# Side-chain recognition between a minibinder and a DUF2057 protein

The target was the DUF2057 domain-containing protein from *Alginatibacterium sediminis*.

Target sequence: MNMNIRKSIYFGLILFSATQVQAAKLSLDQFVHLSFINGVAANELANSSRKSAELSPGTYQIVVKYGNADTFKKNARPFHSKPNILVIEVDERDMKLALPIGYRNVATARYNFDRTPEWSIEYSDGSRKSLKVEQVSGTVMEYDAKIMAAYEQFKASNE

Starting minibinder sequence: SYPKILVKIGSAFLQKGDLENAEKVADKLIDIIKNDISMFTAKELFLAEFLISEYYKKLEEKEAKQ

Backbone model:
């Protein structure tokens, strides 16, 4: 009696698990800020923040920047890069959004990052992909509108 | 909103090259970030962070020209 009940419960749990969509985890390097995912602020999405996200498989537009602090410290000048717009391909593999190792030096990033922005995805299987970077320029007050316009173009192209 | 007005005013000071007043706005935004961050929407915080960084970038450019 108990063995038949246990087998039924186990079979039911396997069937239930087989219908779930598995999200992949996107983690970020030190000094990487995730600002937006598909036009929505990352800190307003469930299971997402400025430092990580859980994403189902698909193609996403994200907005990221270099930032050497989440908070501002009294005796250090912050550096935050211009916004960078990236398109990433998400499957079942976990991912890390990575910077070149030289940009872990803030002095190097302050001088070079906006001149030569570089981003890559490191997949959990050890493979890597360099990303095409679209840097947003203009005044600070123009950034929000430009980011939204880029998302609307992305959305139209991928529907 | 008050944070978005501050960012707008700070941006105007930066465009005019008025770094002294831009600094005052940047310092006020930093204070809000440290002490009352919930005053910002996510988009307003995003803009505030960029404004503060643009202030320091222009300050460093001015110092480098000297």
């Amino acid at each position: 009696m108990n063995m038949n009940i246990r087998k039924s419960i186990y079979f039911g749990l396997i069937l239930f698990s087989a219908t779930q969509v598995q999200a992949a985890k996107l983690s970020l390097d030190q000094f990487v800020h995730l600002s937006f995912i598909n036009g929505v602020a990352a800190n307003e999405l469930a299971n997402s923040s400025r430092k990580s996200a859980e994403l189902s498989p698909g193609t996403y537009q994200i907005v990221v920047k270099y930032g050497n602090a989440d908070t501002f410290k009294k005796n250090a000048r912050p550096f935050h890069s211009k916004p960078n717009i990236l398109v990433i391909e998400v499957d079942e593999r976990d991912m890390k959004l990575a910077l070149p190792i030289g940009y872990r030096n803030v002095a190097t990033a302050r001088y070079n990052f906006d001149r030569t922005p570089e981003w890559s995805i490191e997949y959990s299987d050890g493979s890597r992909k360099s990303l095409k970077v679209e840097q947003v320029s203009g005044t600070v007050m123009e950034y929000d509108a430009k980011i939204m316009a880029a998302y609307e173009q992305f959305k139209a192209s991928n529907e | 909103s008050y944070p978005k007005i501050l960012v707008k005013i700070g941006s105007a000071f930066l465009q005019k090259g008025d770094l002294e007043n831009a600094e005052k706005v940047a310092d006020k935004l930093i204070d809000i970030i440290k002490n009352d961050i919930s005053m910002f929407t996510a988009k307003e915080l995003f803009l505030a962070e960029f404004l503060i960084s643009e202030y320091y970038k222009k300050l460093e450019e001015k110092e480098a020209k000297q």

All structures were predicted, and every statement about binding was inferred from them rather than measured.

## Design 1: V7Y and I52F

The starting binder served as the first template. V7Y enlarged a helix 1 residue that grazed target Val140 and Met141, while I52F enlarged a helix 3 residue resting on target Phe72. The variant's predicted affinity came out behind the template's. It could not be placed reliably on the target. Crowding by either ring was plausible, but the mutations were not separated, and both were dropped.

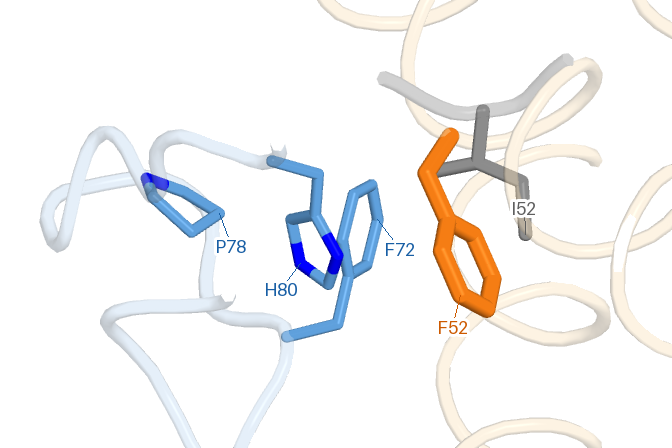
I52F near target Phe72, Pro78 and His80, with the old side chain gray, the new one orange and target residues blue. Only one of the repeated predictions is pictured each time, with dashes for its possible hydrogen bonds; the description keeps to bonds found in a majority of the models.

## Design 2: I30V

Binder Ile30, in helix 2, also lay against target Phe72. The I30V variant was predicted to bind about as strongly as the template. Valine, one carbon smaller, held no consistent contact with the target, suggesting that this touch on the ring contributed little. The template kept isoleucine.

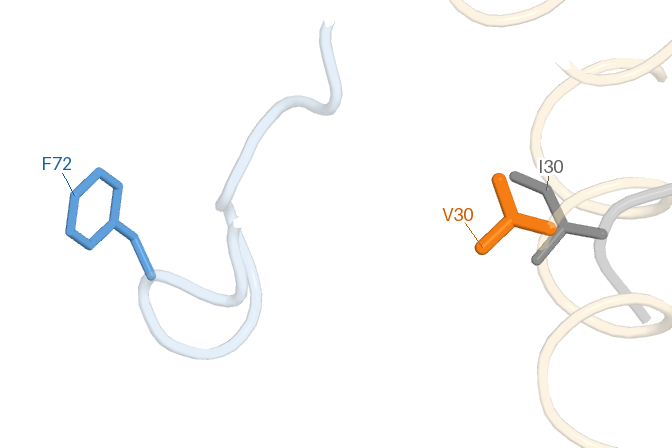
I30V beside target Phe72.

## Design 3: I52W

Binder Ile52, which leaned on target Phe72, was next changed alone. Swapping in I52W was predicted to leave a weaker binder, and the mutation was discarded. No dependable binding geometry emerged. Together with the design containing Phe52, this suggested that the space suited a compact aliphatic group better than an aromatic ring.

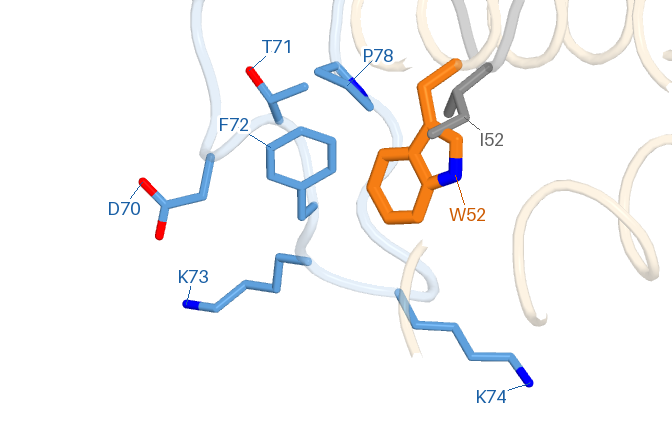
I52W among target Asp70, Thr71, Phe72, Lys73, Lys74 and Pro78.

## Design 4: E60D

Binder Glu60, late in helix 3, formed a salt bridge with target Arg110. In the model, E60D left the interface about as strong as before. The shorter acid paired with target Arg77 instead, and binder Leu59 also met that arginine. One ion pair apparently substituted for another, and the template was unchanged.

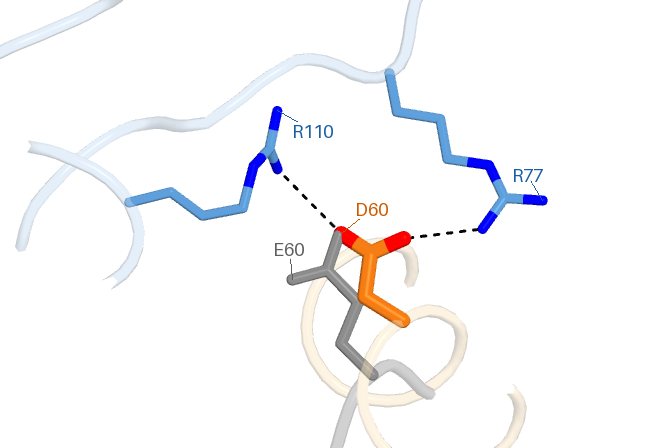
E60D with target Arg77 and Arg110.

## Design 5: K8L

K8L removed the charge from a helix 1 residue lying against target Met141. Set against the template, the variant's computed affinity came out even. Leucine preserved the contact, perhaps because it offered the methionine much the same nonpolar surface as lysine's hydrocarbon stem. Lysine was retained.

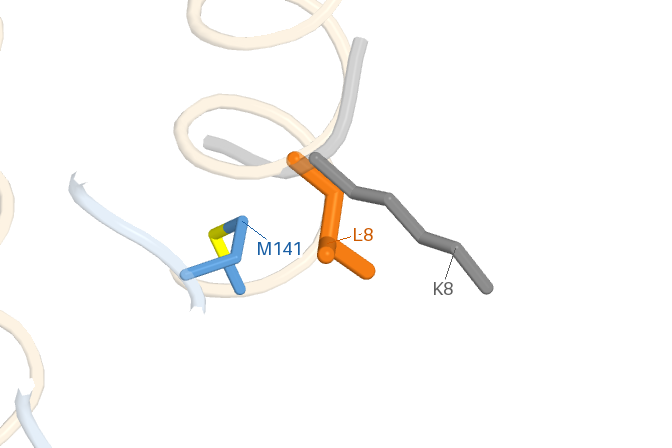
K8L beside target Met141.

## Design 6: S53A and E60W

S53A altered a helix 3 serine that touched target His80 and hydrogen-bonded to its backbone, while E60W replaced the acid paired with target Arg110. The variant was expected to bind about as strongly as the template, and was not adopted.

The binder shifted on the target. Its Ala53 still touched His80, without the hydrogen bond, and its Trp60 lay against target Arg77 and Arg110. Binder Gln15 and Leu51 reached target Thr139 and Val140, respectively, and binder Tyr56 traded Arg77 for a hydrogen bond to the target's Thr71 backbone. Binder Phe46 lost target Pro83, and binder Lys57 lost its salt bridge to target Asp114. Gains and losses may have cancelled.

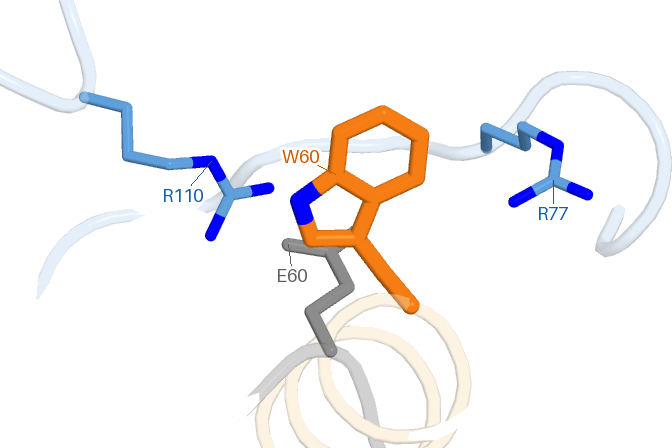
E60W with target Arg77 and Arg110.

## Design 7: K8D and E49Q

K8D reversed the charge beside target Met141, and E49Q neutralized a helix 3 acid that formed salt bridges with target Arg50 and Lys65. Together they were predicted to make a weaker binder, and neither was kept. The complex was too uncertain for contacts to be assigned. Lost charge pairing was a likely cause, although binder Asp8 could also have contributed.

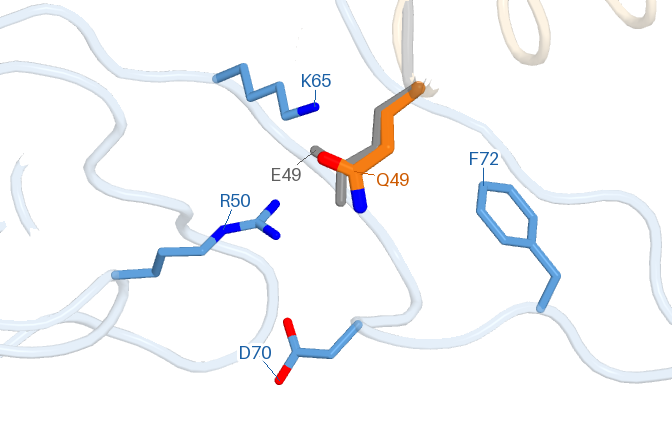
E49Q, with the variant laid onto the template's pose, near target Arg50, Lys65, Asp70 and Phe72.

## Design 8: K57N

Binder Lys57, in helix 3, formed a salt bridge with target Asp114. The model indicated that K57N strengthened the interface, and this design became the template. Asparagine gave up the ion pair, settled against target Phe79 and hydrogen-bonded to target Arg110. A short, neutral amide may have suited the neighborhood of that arginine better than a long, positively charged chain.

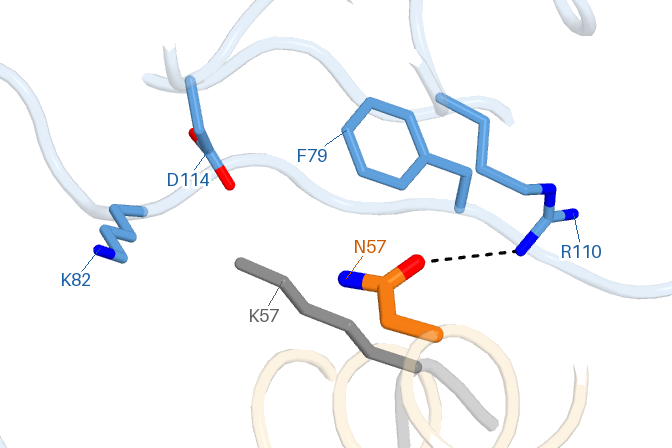
K57N among target Phe79, Lys82, Arg110 and Asp114.

## Design 9: I30V

I30V was repeated on the Asn57 template, where binder Ile30 still touched target Phe72. Predicted affinity again came out level, and isoleucine stayed. Valine only brushed the ring, while hydrogen bonds appeared from binder Ser53 to target Lys65 and from binder Tyr56 to the target's Lys73 backbone. The extra carbon again seemed dispensable.

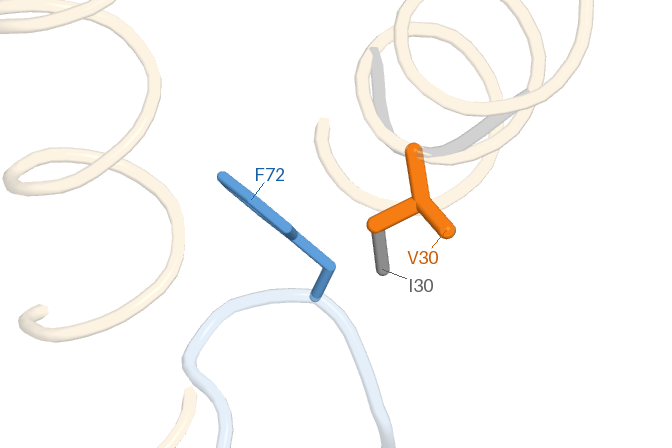
I30V beside target Phe72, with the old binder laid onto the new pose.

## Design 10: G17N and Y56Q

G17N changed a binder loop residue with no lasting target contact, and Y56Q replaced a helix 3 ring resting on target Arg77 and Pro78. The variant was predicted to bind far more strongly, and both mutations entered the template.

Binder Asn17 likewise made no steady contact. Binder Gln56 hydrogen-bonded to target His80 and to the backbone of target Thr71 and Lys73, fitting against Thr71 and Pro78. Elsewhere, binder Glu23 paired with target Lys74, binder Phe46 met target Tyr143, and binder Ser53 bonded to target Lys65, while binder Glu63 lost its salt bridge to Arg77. An amide can both donate and accept hydrogen bonds, which plausibly suited this target loop, but neither mutation was tested alone.

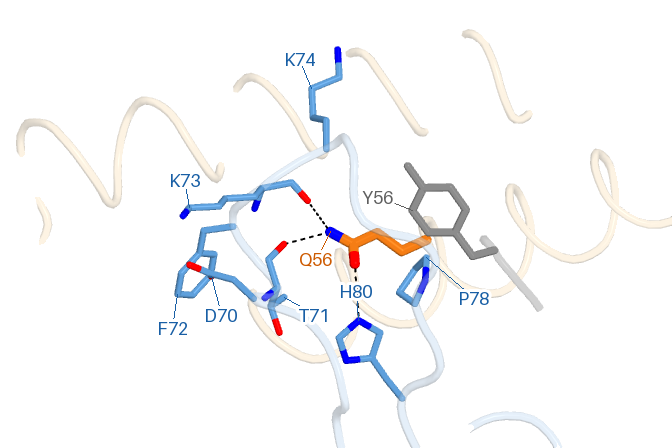
Y56Q beside the target loop containing Thr71, Lys73, Pro78 and His80.

## Design 11: E49D

Binder Glu49 paired with target Arg50 and Lys65 and touched target Thr71. Shortening it through E49D gave a stronger predicted binder, which became the template. Aspartate kept those interactions, added a hydrogen bond to Thr71 and contacted target Phe72, although binder Glu54 drew back from target Val140. The shorter chain probably seated the same charge more snugly, with less flexibility to lose on binding.

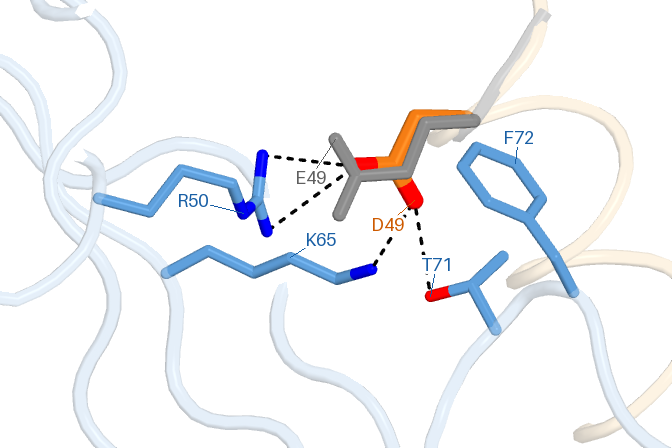
E49D among target Arg50, Lys65, Thr71 and Phe72.

## Design 12: E60A

In this template, binder Glu60 lay along target Arg77 and Pro78. According to the model, E60A left the strength of the interface intact. Alanine retained only the Arg77 contact, implying, as the earlier replacements had, that this position demanded no particular side chain. Glutamate remained in the template.

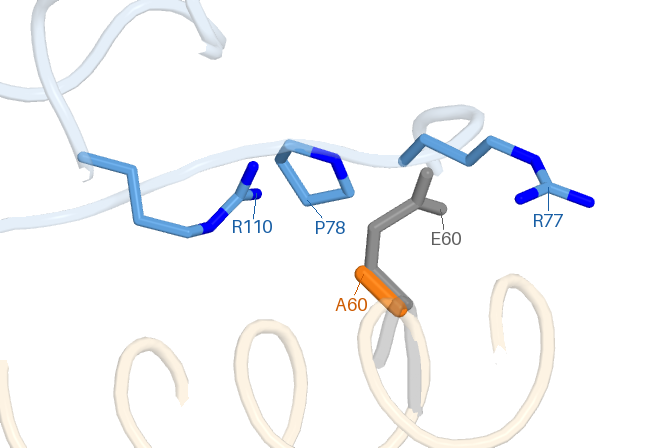
E60A near target Arg77, Pro78 and Arg110.

## Design 13: L47P and D49S

L47P replaced a helix 3 leucine touching target Val140, and D49S removed the acid engaging target Arg50, Lys65, Thr71 and Phe72. Predicted affinity fell far behind the template's, and the pair was dropped. The binder found no well-defined position. Proline could have distorted the helix, and serine could not form salt bridges, but their shares of the loss were unresolved.

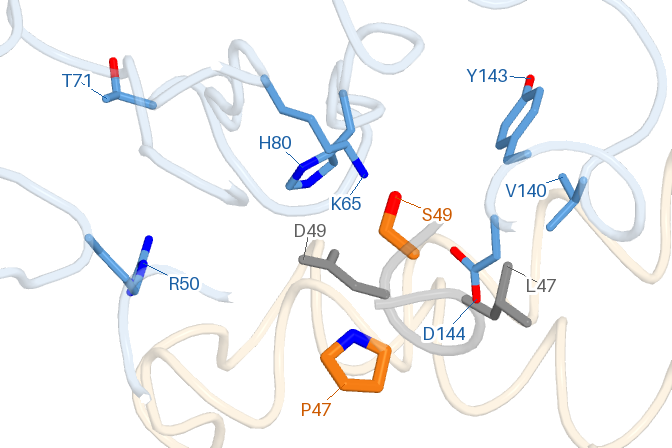
D49S and L47P with target residues including Arg50, Lys65, Thr71 and Val140.

## Design 14: K4R

Binder Lys4, early in helix 1, rested on target Met141. The K4R variant was computed to bind about as well as the template. Arginine instead formed a salt bridge with target Asp144, which binder Leu47 now touched too. The cost of stripping water from the charges may have offset their attraction. The mutation was not carried forward.

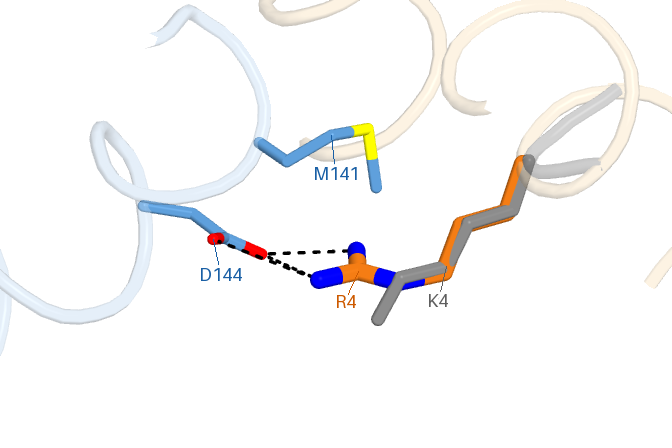
K4R with target Met141 and Asp144.

## Design 15: D49K

Binder Asp49 paired with target Arg50 and Lys65 while contacting target Thr71 and Phe72. Swapping in D49K was predicted to leave a far weaker binder, so aspartate stayed. No trustworthy arrangement of the complex was obtained. Lysine presumably replaced attraction with repulsion at this basic site, consistent with the setbacks in both double mutants that lacked the acid.

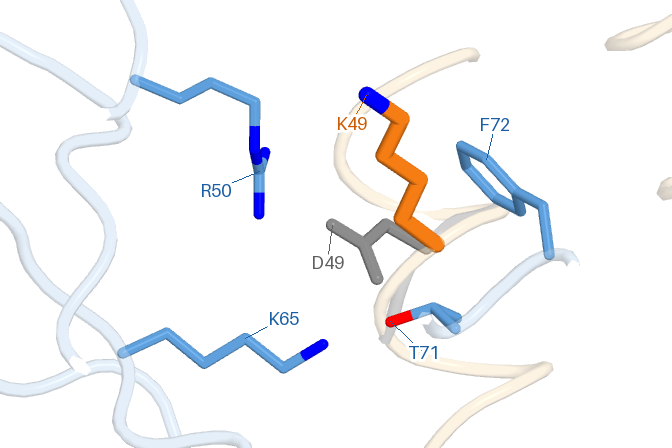
D49K, with the variant laid onto the template's pose, near target Arg50, Lys65, Thr71 and Phe72.

## Design 16: E54Q

Binder Glu54, in helix 3, only skimmed target Val140. In the model, E54Q weakened the interface, and it was not retained. Glutamine pressed against Val140 and hydrogen-bonded to target Tyr143 and the target's Gly138 backbone, while binder Leu51 also reached Val140. However, binder Phe46 lost Tyr143, and binder Phe50 lost target Lys82. The new bonds may have come at the expense of more valuable aromatic packing.

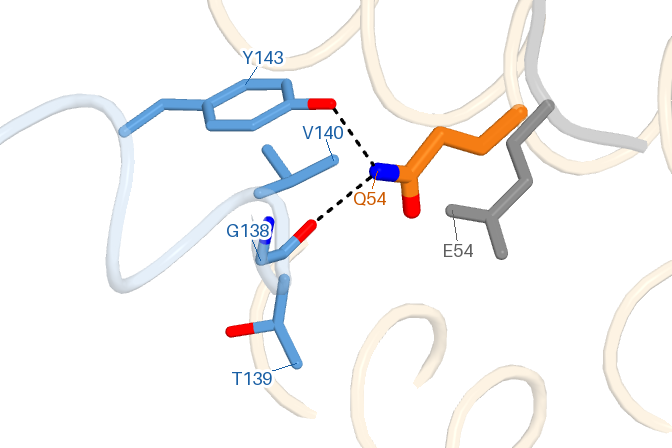
E54Q near target Gly138, Thr139, Val140 and Tyr143.

## Design 17: Q56E

In the template, binder Gln56 touched target Pro78 and hydrogen-bonded to target His80 and the target's Thr71 backbone. The predicted affinity of the Q56E variant came out lower, so glutamine was kept. Glutamate held Pro78 and His80 but lost the backbone bond. With their shapes nearly identical, the likely difference was glutamine's ability to donate a hydrogen bond to a backbone carbonyl.

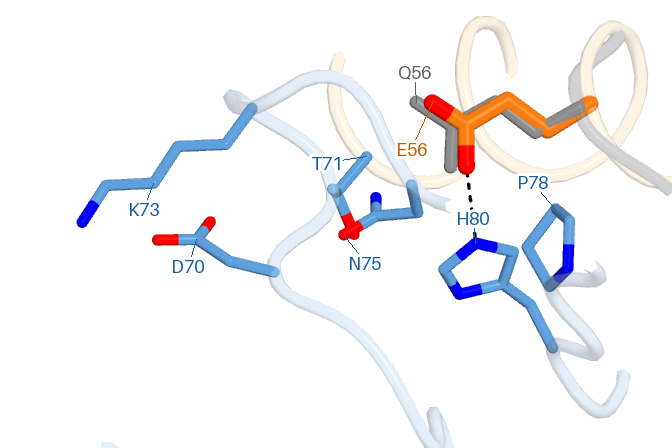
Q56E beside the target loop containing Asp70, Thr71, Pro78 and His80.

## Design 18: N57Q

Binder Asn57 by now sat against target His80 and hydrogen-bonded to its backbone. The N57Q variant was predicted to bind far less strongly, and was set aside. Longer by one methylene, glutamine touched target Phe79 instead. Binder Phe46 also lost target Tyr143, and binder Glu60 lost target Pro78. Since lysine too had trailed asparagine, the site appeared to require a short reach.

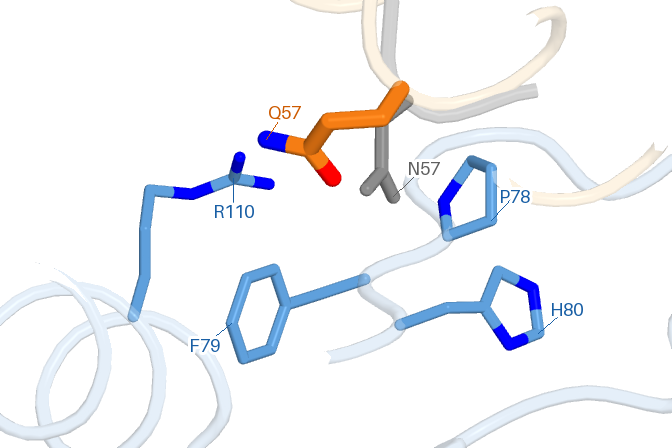
N57Q among target Pro78, Phe79, His80 and Arg110.

## Design 19: A42N

Binder Ala42, early in helix 3, touched target Glu44. Introducing A42N was predicted to leave an equally good binder, and the template stood. Asparagine contacted target Ala41 and Glu44 and hydrogen-bonded to target Asn43 and Glu44. These added contacts did not explain the unchanged outcome.

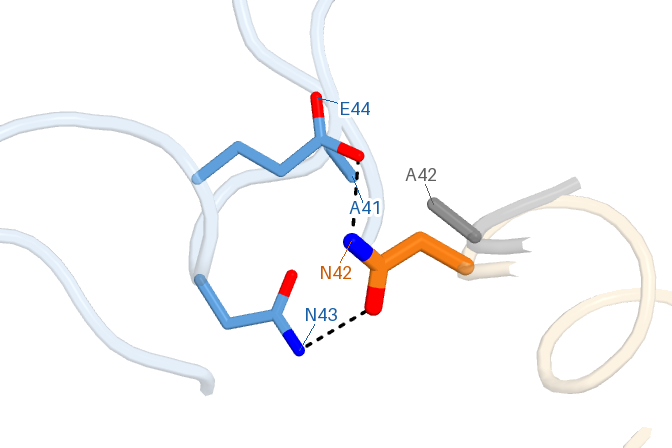
A42N beside target Ala41, Asn43 and Glu44.

## What the predictions favored

The best binder was design 11, which carried G17N, E49D, Y56Q and K57N. It was predicted to bind far better than the starting design, through a confidently modelled interface.

Final sequence: SYPKILVKIGSAFLQKNDLENAEKVADKLIDIIKNDISMFTAKELFLADFLISEYQNKLEEKEAKQ

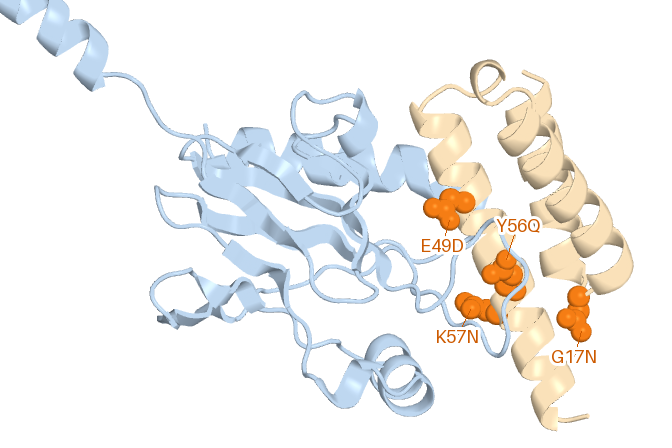
The final complex, with the target pale blue, the binder pale orange and side chains differing from the start as orange spheres.

The predictions favored an interface carried by binder helix 3, with closely fitted polar groups. Position 49 called for an acid, preferably aspartate, facing target Arg50 and Lys65. Position 56 suited glutamine, which bonded to target His80 and the Thr71 backbone, and position 57 suited the shorter asparagine against the His80 backbone.

Nonpolar contacts flanked these groups. Binder Ile30, Ile33 and Ile52 gathered around target Phe72, while binder Phe46, Leu47 and Phe50 covered a surface including target Phe36, Val140, Tyr143 and Ile147. The binder's Phe46 and Phe50 were never mutated, so their importance was inferred from contacts. Binder positions 4, 30, 42 and 60 tolerated the substitutions tried, as position 8 tolerated leucine, without predicted gain.

On the binder, the predictions argued against a positive charge at 49, a bulky ring at 52, glutamine at 54, an acid at 56 and a longer chain at 57. Proline at 47 was suspect, though never isolated. Extra hydrogen bonds alone did not ensure stronger predicted binding, particularly when existing packing was lost.